The target is an inhibitor I9 domain-containing protein from an unclassified Caldilineaceae bacterium: MSNEGHKKIPLALQRRIEGAPGETVYLLLHVSETGPAQIAAIERAGYVVRHETSIIPCYAVSGPARGLQALAEEAWLDRVEEDGTVQTMKQ

The starting binder is a nanobody: QVQLVESGGGSVQAGGSLRLSCAASGSTSSIYAMGWYRQAPGKQRELVAAIDNGGNTYYADFVKGRFTISRDNAKNTVYLQMNSLKPEDTAVYYCKAEVRSSSEPGYFDDYWGQGTQVTVSS

Here is the predicted structure of the unmutated complex.
């Protein structure tokens, strides 16, 4: 992964790639453009696109941590963060 | 479930200013991002500005520093400060929220306000 690719990925995720490349991660991919080409590249990297966020150009994806090695080289990928959740209310 | 109520629209002369407010209620802690959109007659609805829960802001190119989006977390309210208004800014302005909808990552729902009219006279 190039120096420019490393800048897109938080250090904690870089360590996951090195230490556990096959483990599933849940990510938000911040992108400069969206479309079939971006989705195809994400899927080729081993990710499932779970959602395309509607306000900010972002894909919510899941798949193996190592897939970021290829995606980090894409010019349209700006940055990566780990995805979050909402806590289910209990009655 | 999130409800959005816009306010602050109205009529103003070119060069003037308006401040739009979007008050969110309901499951507001689950909001991932909020944004302002506008739709002029005969045109497609378009993004004007957005803010995420980390405070990062995003602007359409046509804004050119004239508008500022901000958020008051204590009030669950997002603002659009609109300065140097032009007749081409005339539109209905809509607030949108993208909200996390599950205990599992990657699930979001969209919520829209009903819109507020902005009219800029030359």

The site includes a target loop running from Thr53 to Pro57, with two hydrophobic isoleucines at 55 and 56. Nearby strands carry Leu28, His30, Arg50, His51 and Arg79, and the acidic Glu81 and Glu82 lead into a second loop, Asp83 to Thr85. Residues are numbered sequentially along each chain, without an antibody numbering scheme.

Every structure and binding effect described here is computed, and none is measured. Each mutant is compared with the parent sequence, meaning the best design so far. Swaps are always in the binder, whose three binding loops are CDR1, CDR2 and CDR3.

How does swapping lysine 96 to leucine affect the favourability of binding? This CDR3 lysine hydrogen-bonds to the target's Ser54 and rests against Ile55. Predicted favourability goes down, and the mutant has no reliable pose. Leucine keeps some hydrophobic bulk but cannot donate a side-chain hydrogen bond, which may explain the loss.

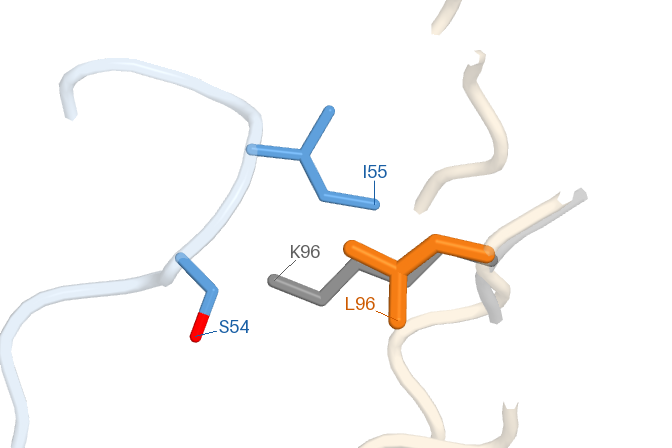
Lysine 96 to leucine near target Ser54 and Ile55, with the old side chain gray, the new one orange and the target's residues blue. In every panel, a dashed line is a polar contact in that particular model; the text goes by what most predictions agree on, which may be fewer bonds.

How does a mutant combining tyrosine 32 to threonine, lysine 96 to arginine and proline 105 to serine stack up against the parent sequence? In CDR1, Tyr32 touches the target's Leu28. In CDR3, Lys96 holds Ser54 and Ile55, while Pro105 lies against Tyr26, Asp83 and Thr85 and bonds through its backbone to Arg50. The mutant is predicted to fall far behind, with no dependable placement. Two packing rings disappear and the Ser54 partner changes shape, so no single swap can be blamed.

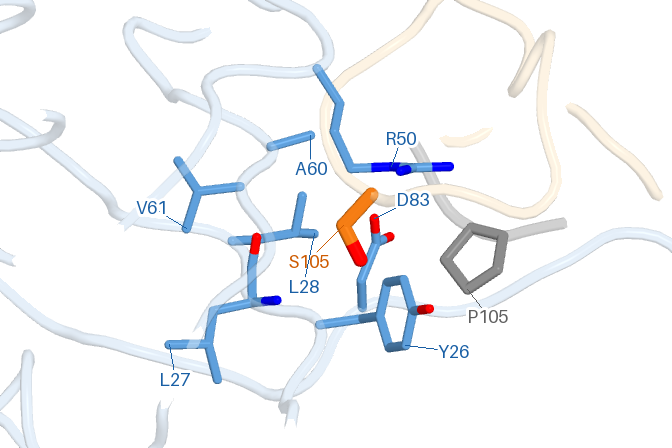
Proline 105 to serine, laid onto the parent's pose, near target Tyr26, Arg50 and Asp83.

What would you expect from phenylalanine 108 to leucine, where the CDR3 ring sits against the target's His51 and Thr53? Expect much weaker binding, probably. No convincing complex emerges. With the rest of CDR3 unchanged, the smaller leucine may be a poor substitute for a flat ring.

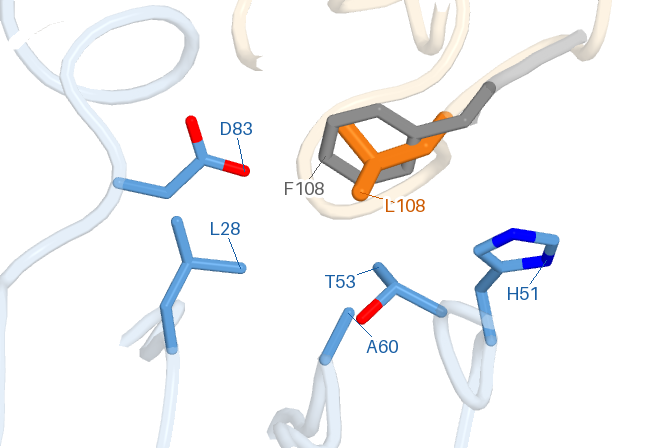
Phenylalanine 108 to leucine near target Leu28, His51 and Thr53.

Is arginine 100 to tyrosine favourable or unfavourable? This CDR3 arginine forms a salt bridge with the target's Asp83, hydrogen-bonds to the Gly84 backbone and touches Gly84 and Thr85. The prediction is strongly unfavourable, and the mutant's position on the target is uncertain. Tyrosine lacks the positive charge that presumably suits this acidic stretch.

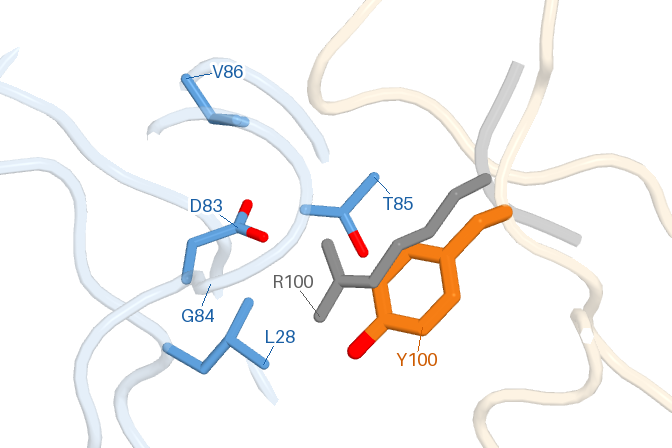
Arginine 100 to tyrosine near target Asp83, Gly84 and Thr85.

Does binding get better or worse with serine 102 to alanine, at a CDR3 position whose backbone hydrogen-bonds to that of the target's Val86? Worse, by prediction. Ala102 makes no lasting contact, and the binder's Arg100 loses Gly84 while Pro105 loses Asp83. Alanine has the same backbone groups as serine, so the effect is probably indirect, through the shape of the loop.

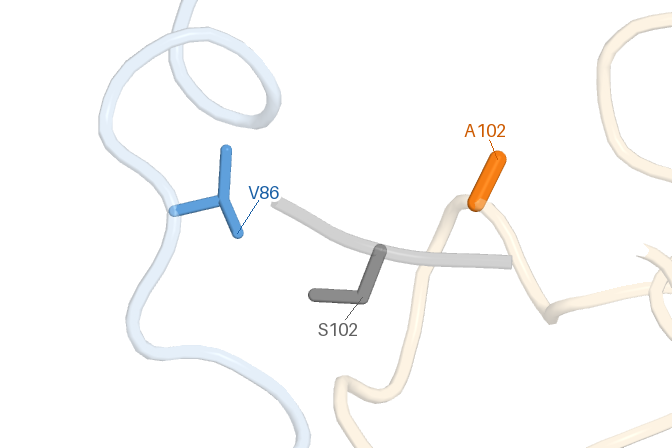
Serine 102 to alanine near target Val86.

What is the impact of glutamate 98 to leucine? This CDR3 glutamate hydrogen-bonds to the target's His51 and to the backbone of Ser54 and Ile55, and lies along Thr53 to Ile55. Predicted binding strength increases, and this mutant becomes the parent sequence.

Leu98 packs against Thr53 and Ile55. The binder's Tyr32 gains a hydrogen bond to Glu81 and its framework Tyr37 gains one to the Ile55 backbone, although Ala33 loses Ile55 and Arg100 loses Gly84. Burying a charge beside an isoleucine may have cost more than the glutamate's hydrogen bonds repaid.

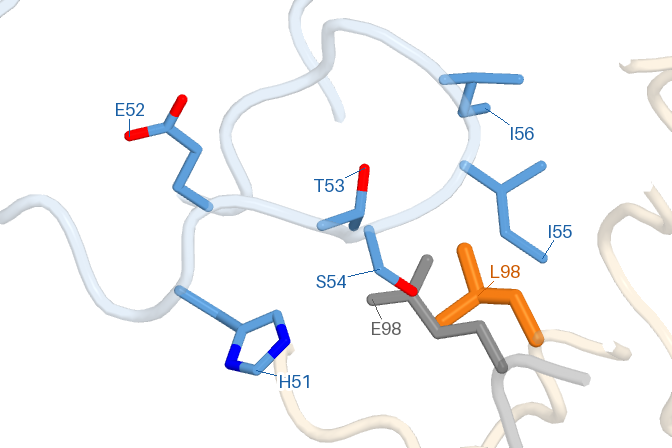
Glutamate 98 to leucine near target His51, Thr53, Ser54 and Ile55.

How is the favourability of binding affected by alanine 50 to glycine, where the CDR2 methyl group presses on the target's Ile55? It goes up in the prediction, so Gly50 joins Leu98 in the parent sequence. Glycine only grazes Ile55, which regains contact with the binder's Ala33 and loses its packing with Tyr37 and Leu98. The extra room may let the isoleucine settle more comfortably, though the contacts alone do not explain the gain.

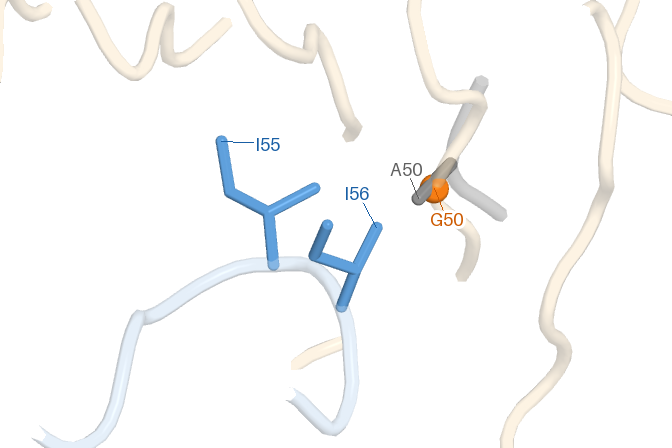
Alanine 50 to glycine near target Ile55 and Ile56.

How do glycine 50 to alanine, aspartate 52 to asparagine and asparagine 56 to aspartate together stack up against the parent sequence? All are in CDR2. Gly50 skims the target's Ile55, Asp52 touches Ile56 and forms a salt bridge with Arg79, and Asn56 just reaches Arg79. The mutant is predicted to land far behind.

Asp56 takes over the salt bridge, Asn52 only brushes His30, Ile56 and Arg79, and Ala50 meets Ile55 again. Restoring alanine reverses a helpful swap, and the relocated charge may be a poor replacement, but their shares cannot be separated.

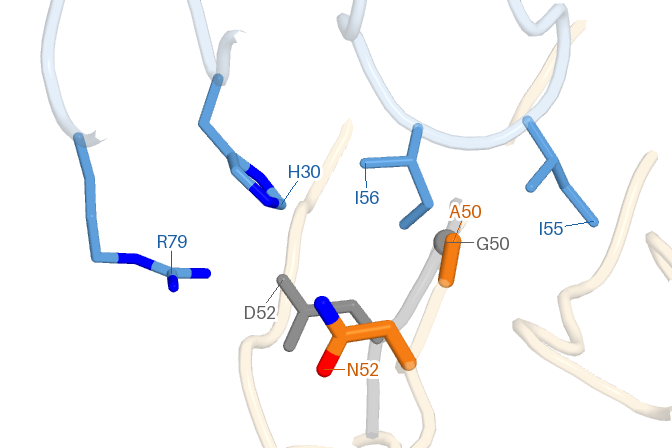
Aspartate 52 to asparagine and glycine 50 to alanine near target Ile55, Ile56 and Arg79.

What would you expect from glycine 106 to phenylalanine, at a CDR3 position whose backbone hydrogen-bonds to the target's Asp83? Expect roughly unchanged binding, and the swap is not kept. Phe106 spreads across Tyr26 to Leu28 and Glu81 to Asp83, with backbone bonds to His51 and Asp83. Meanwhile the binder's Leu98 loses Thr53 and Asp110 loses its bond to Ser54. The gains and losses may cancel, so a larger footprint need not mean a better design.

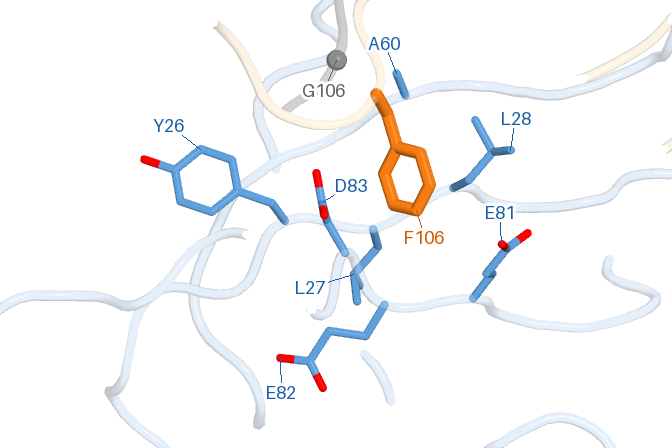
Glycine 106 to phenylalanine near target Tyr26, Leu28, Glu81 and Asp83.

Is tyrosine 58 to arginine favourable or unfavourable, given that this CDR2 ring covers the target's Ile56 and Pro57? Unfavourable, the prediction says. Arg58 keeps only Pro57, and the binder's Tyr32 lets go of Ile56 and Glu81. A flexible, charged side chain is probably a poorer cover for this hydrophobic patch.

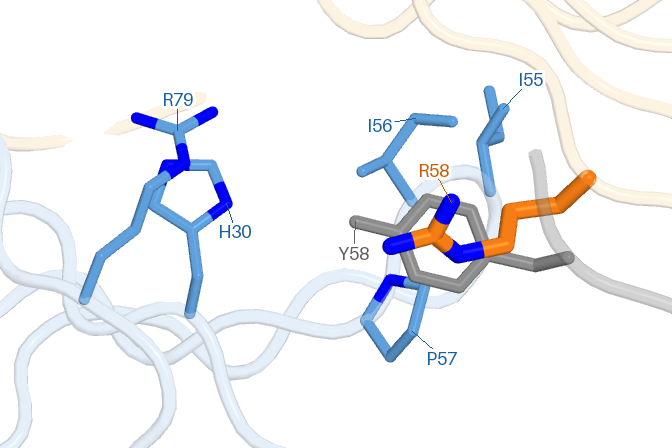
Tyrosine 58 to arginine near target Ile56, Pro57 and Arg79.

Does binding get worse or better with glycine 35 to aspartate, at a CDR1 position in faint contact with the target's Ile55? Much worse is the prediction, with no trustworthy pose. Aspartate probably brings both bulk and charge into a tight, hydrophobic space.

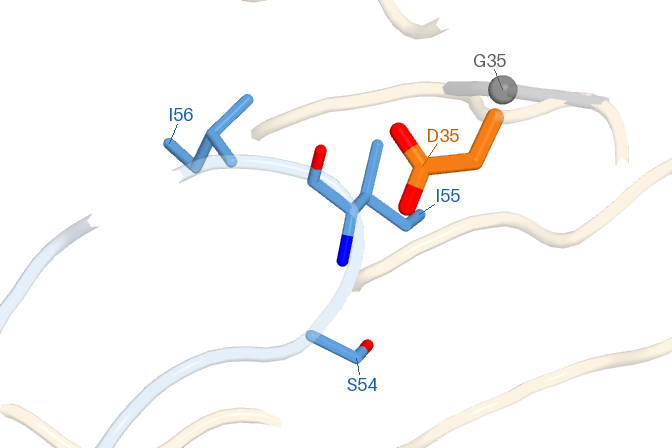
Glycine 35 to aspartate, laid onto the parent's pose, near target Ser54, Ile55 and Ile56.

What is the joint impact of serine 103 to tyrosine, proline 105 to threonine and phenylalanine 108 to serine, all in CDR3? Ser103 has no stable contact, Pro105 rests on the target's Tyr26 and Asp83, and Phe108 on Leu28 and Thr53. Predicted binding strength increases, and all three swaps enter the parent sequence.

The binder shifts position. Tyr103 lightly touches Gly84 and Thr85, while Thr105 and Ser108 make no persistent contact. Elsewhere, the binder's Tyr32 trades His30 and Glu81 for Thr53, Tyr37 packs against Ile55, and Asn53 hydrogen-bonds to Arg79. The benefit may come from this reseating, and no one swap can claim it. Phe108, which leucine could not replace earlier, is evidently dispensable in this setting.

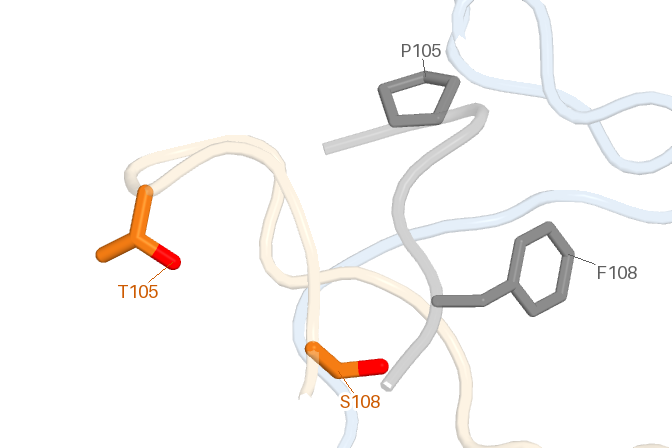
Proline 105 to threonine and phenylalanine 108 to serine, with the old binder laid onto the new pose and no target residue close enough to draw.

How is the favourability of binding affected by glycine 54 to aspartate, arginine 100 to leucine and serine 101 to aspartate together? In CDR2, Gly54 grazes the target's Arg79. In CDR3, Arg100 now forms a salt bridge with Glu81, and Ser101 bonds to Asp83 through backbone and side chain. Predicted favourability drops sharply.

The pose moves, with Asp54 pairing with Arg79, Leu100 touching Leu28 and Asp101 finding no regular partner. Removing a positive charge and adding a negative one beside the acidic stretch plausibly outweighs the new salt bridge, though the swaps are not isolated.

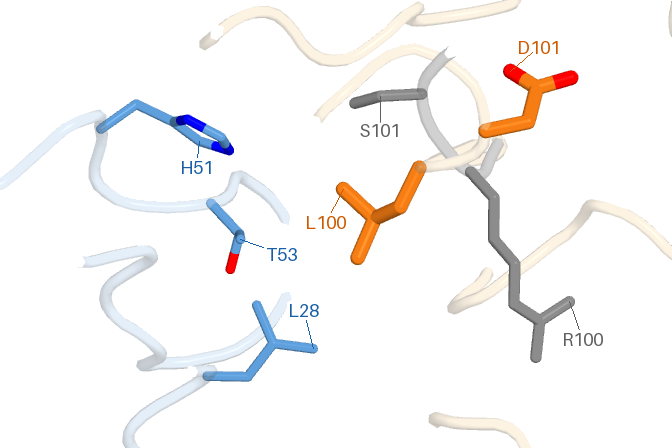
Arginine 100 to leucine and serine 101 to aspartate, with the old binder laid onto the new pose, near target Leu28, His51 and Thr53.

How does arginine 100 to proline, a swap at the salt bridge to the target's Glu81, stack up against the parent sequence? It is predicted to be far behind. Pro100 scarcely reaches Thr85 and the binder shifts, its Asp52 losing Ile56 and its Asn53 losing Arg79. Proline may distort the loop, but the lost charge is what every replacement here shares.

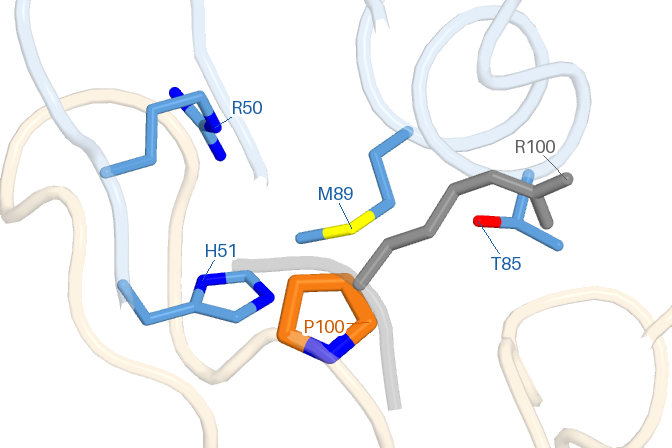
Arginine 100 to proline, with the old binder laid onto the new pose, near target Arg50, His51 and Thr85.

What would you expect from threonine 28 to serine, glycine 54 to tyrosine and tyrosine 103 to leucine together? Thr28 in CDR1 has no firm contact, Gly54 brushes the target's Arg79, and Tyr103 brushes Gly84 and Thr85. Expect much weaker binding, with no well-defined pose. Such light contacts do not explain the drop. Both mutants that replace Gly54 fare badly, so its turn may need glycine, but each carries other swaps.

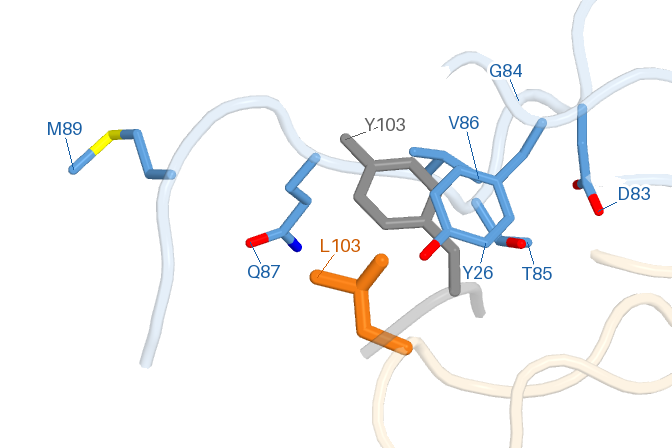
Tyrosine 103 to leucine near target Asp83, Gly84 and Thr85.

Is serine 30 to arginine favourable or unfavourable, at a CDR1 position with no consistent target contact? Neither, as it is predicted to be about neutral, and the parent sequence stays. Arg30 also finds no partner, and the binder's Tyr107 loses its packing with His51. Added charge seems to do little without something to pair with.

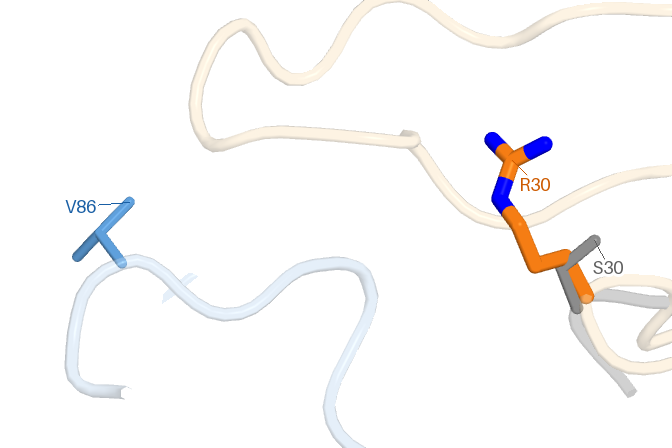
Serine 30 to arginine, shown with target Val86.

The best design overall carries alanine 50 to glycine, glutamate 98 to leucine, serine 103 to tyrosine, proline 105 to threonine and phenylalanine 108 to serine. It is predicted to bind far better than the start, with moderate confidence in its modelled interface.

Its sequence is: QVQLVESGGGSVQAGGSLRLSCAASGSTSSIYAMGWYRQAPGKQRELVAGIDNGGNTYYADFVKGRFTISRDNAKNTVYLQMNSLKPEDTAVYYCKALVRSSYETGYSDDYWGQGTQVTVSS

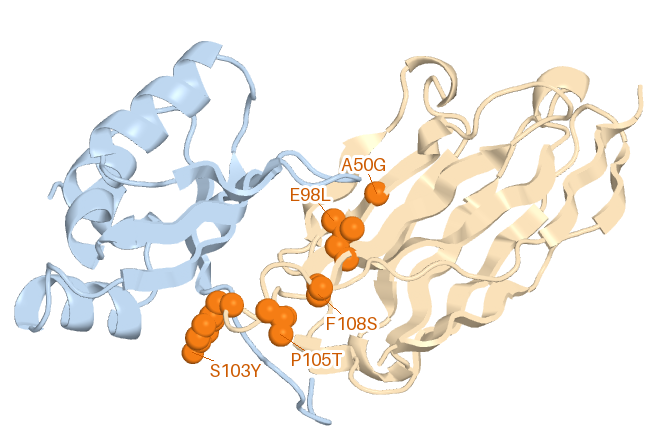
The whole final complex, with the target pale blue, the binder pale orange and side chains that differ from the start as orange spheres.

The predictions favour a roomy, hydrophobic seat for the target's Ile55, Ile56 and Pro57. The binder supplies it with Tyr32, Ala33, Tyr37, Leu47, Tyr58 and Leu98, while glycines at 35 and 50 leave space. Around it they favour well-placed polar partners: Lys96 for the target's Ser54, Asp52 and Asn53 for Arg79, and Ser101 for Asp83. Arg100 stands out, pairing with Asp83 at first and Glu81 later, and every mutant lacking it is predicted to bind much more weakly.

The predictions argue against acidic side chains beside Ile55, against losing the ring at 58 and against removing the charge at 96 or 100. Extra bulk at 106 and extra charge at 30 bring no predicted gain, and positions 105 and 108 are best judged together with the rest of CDR3.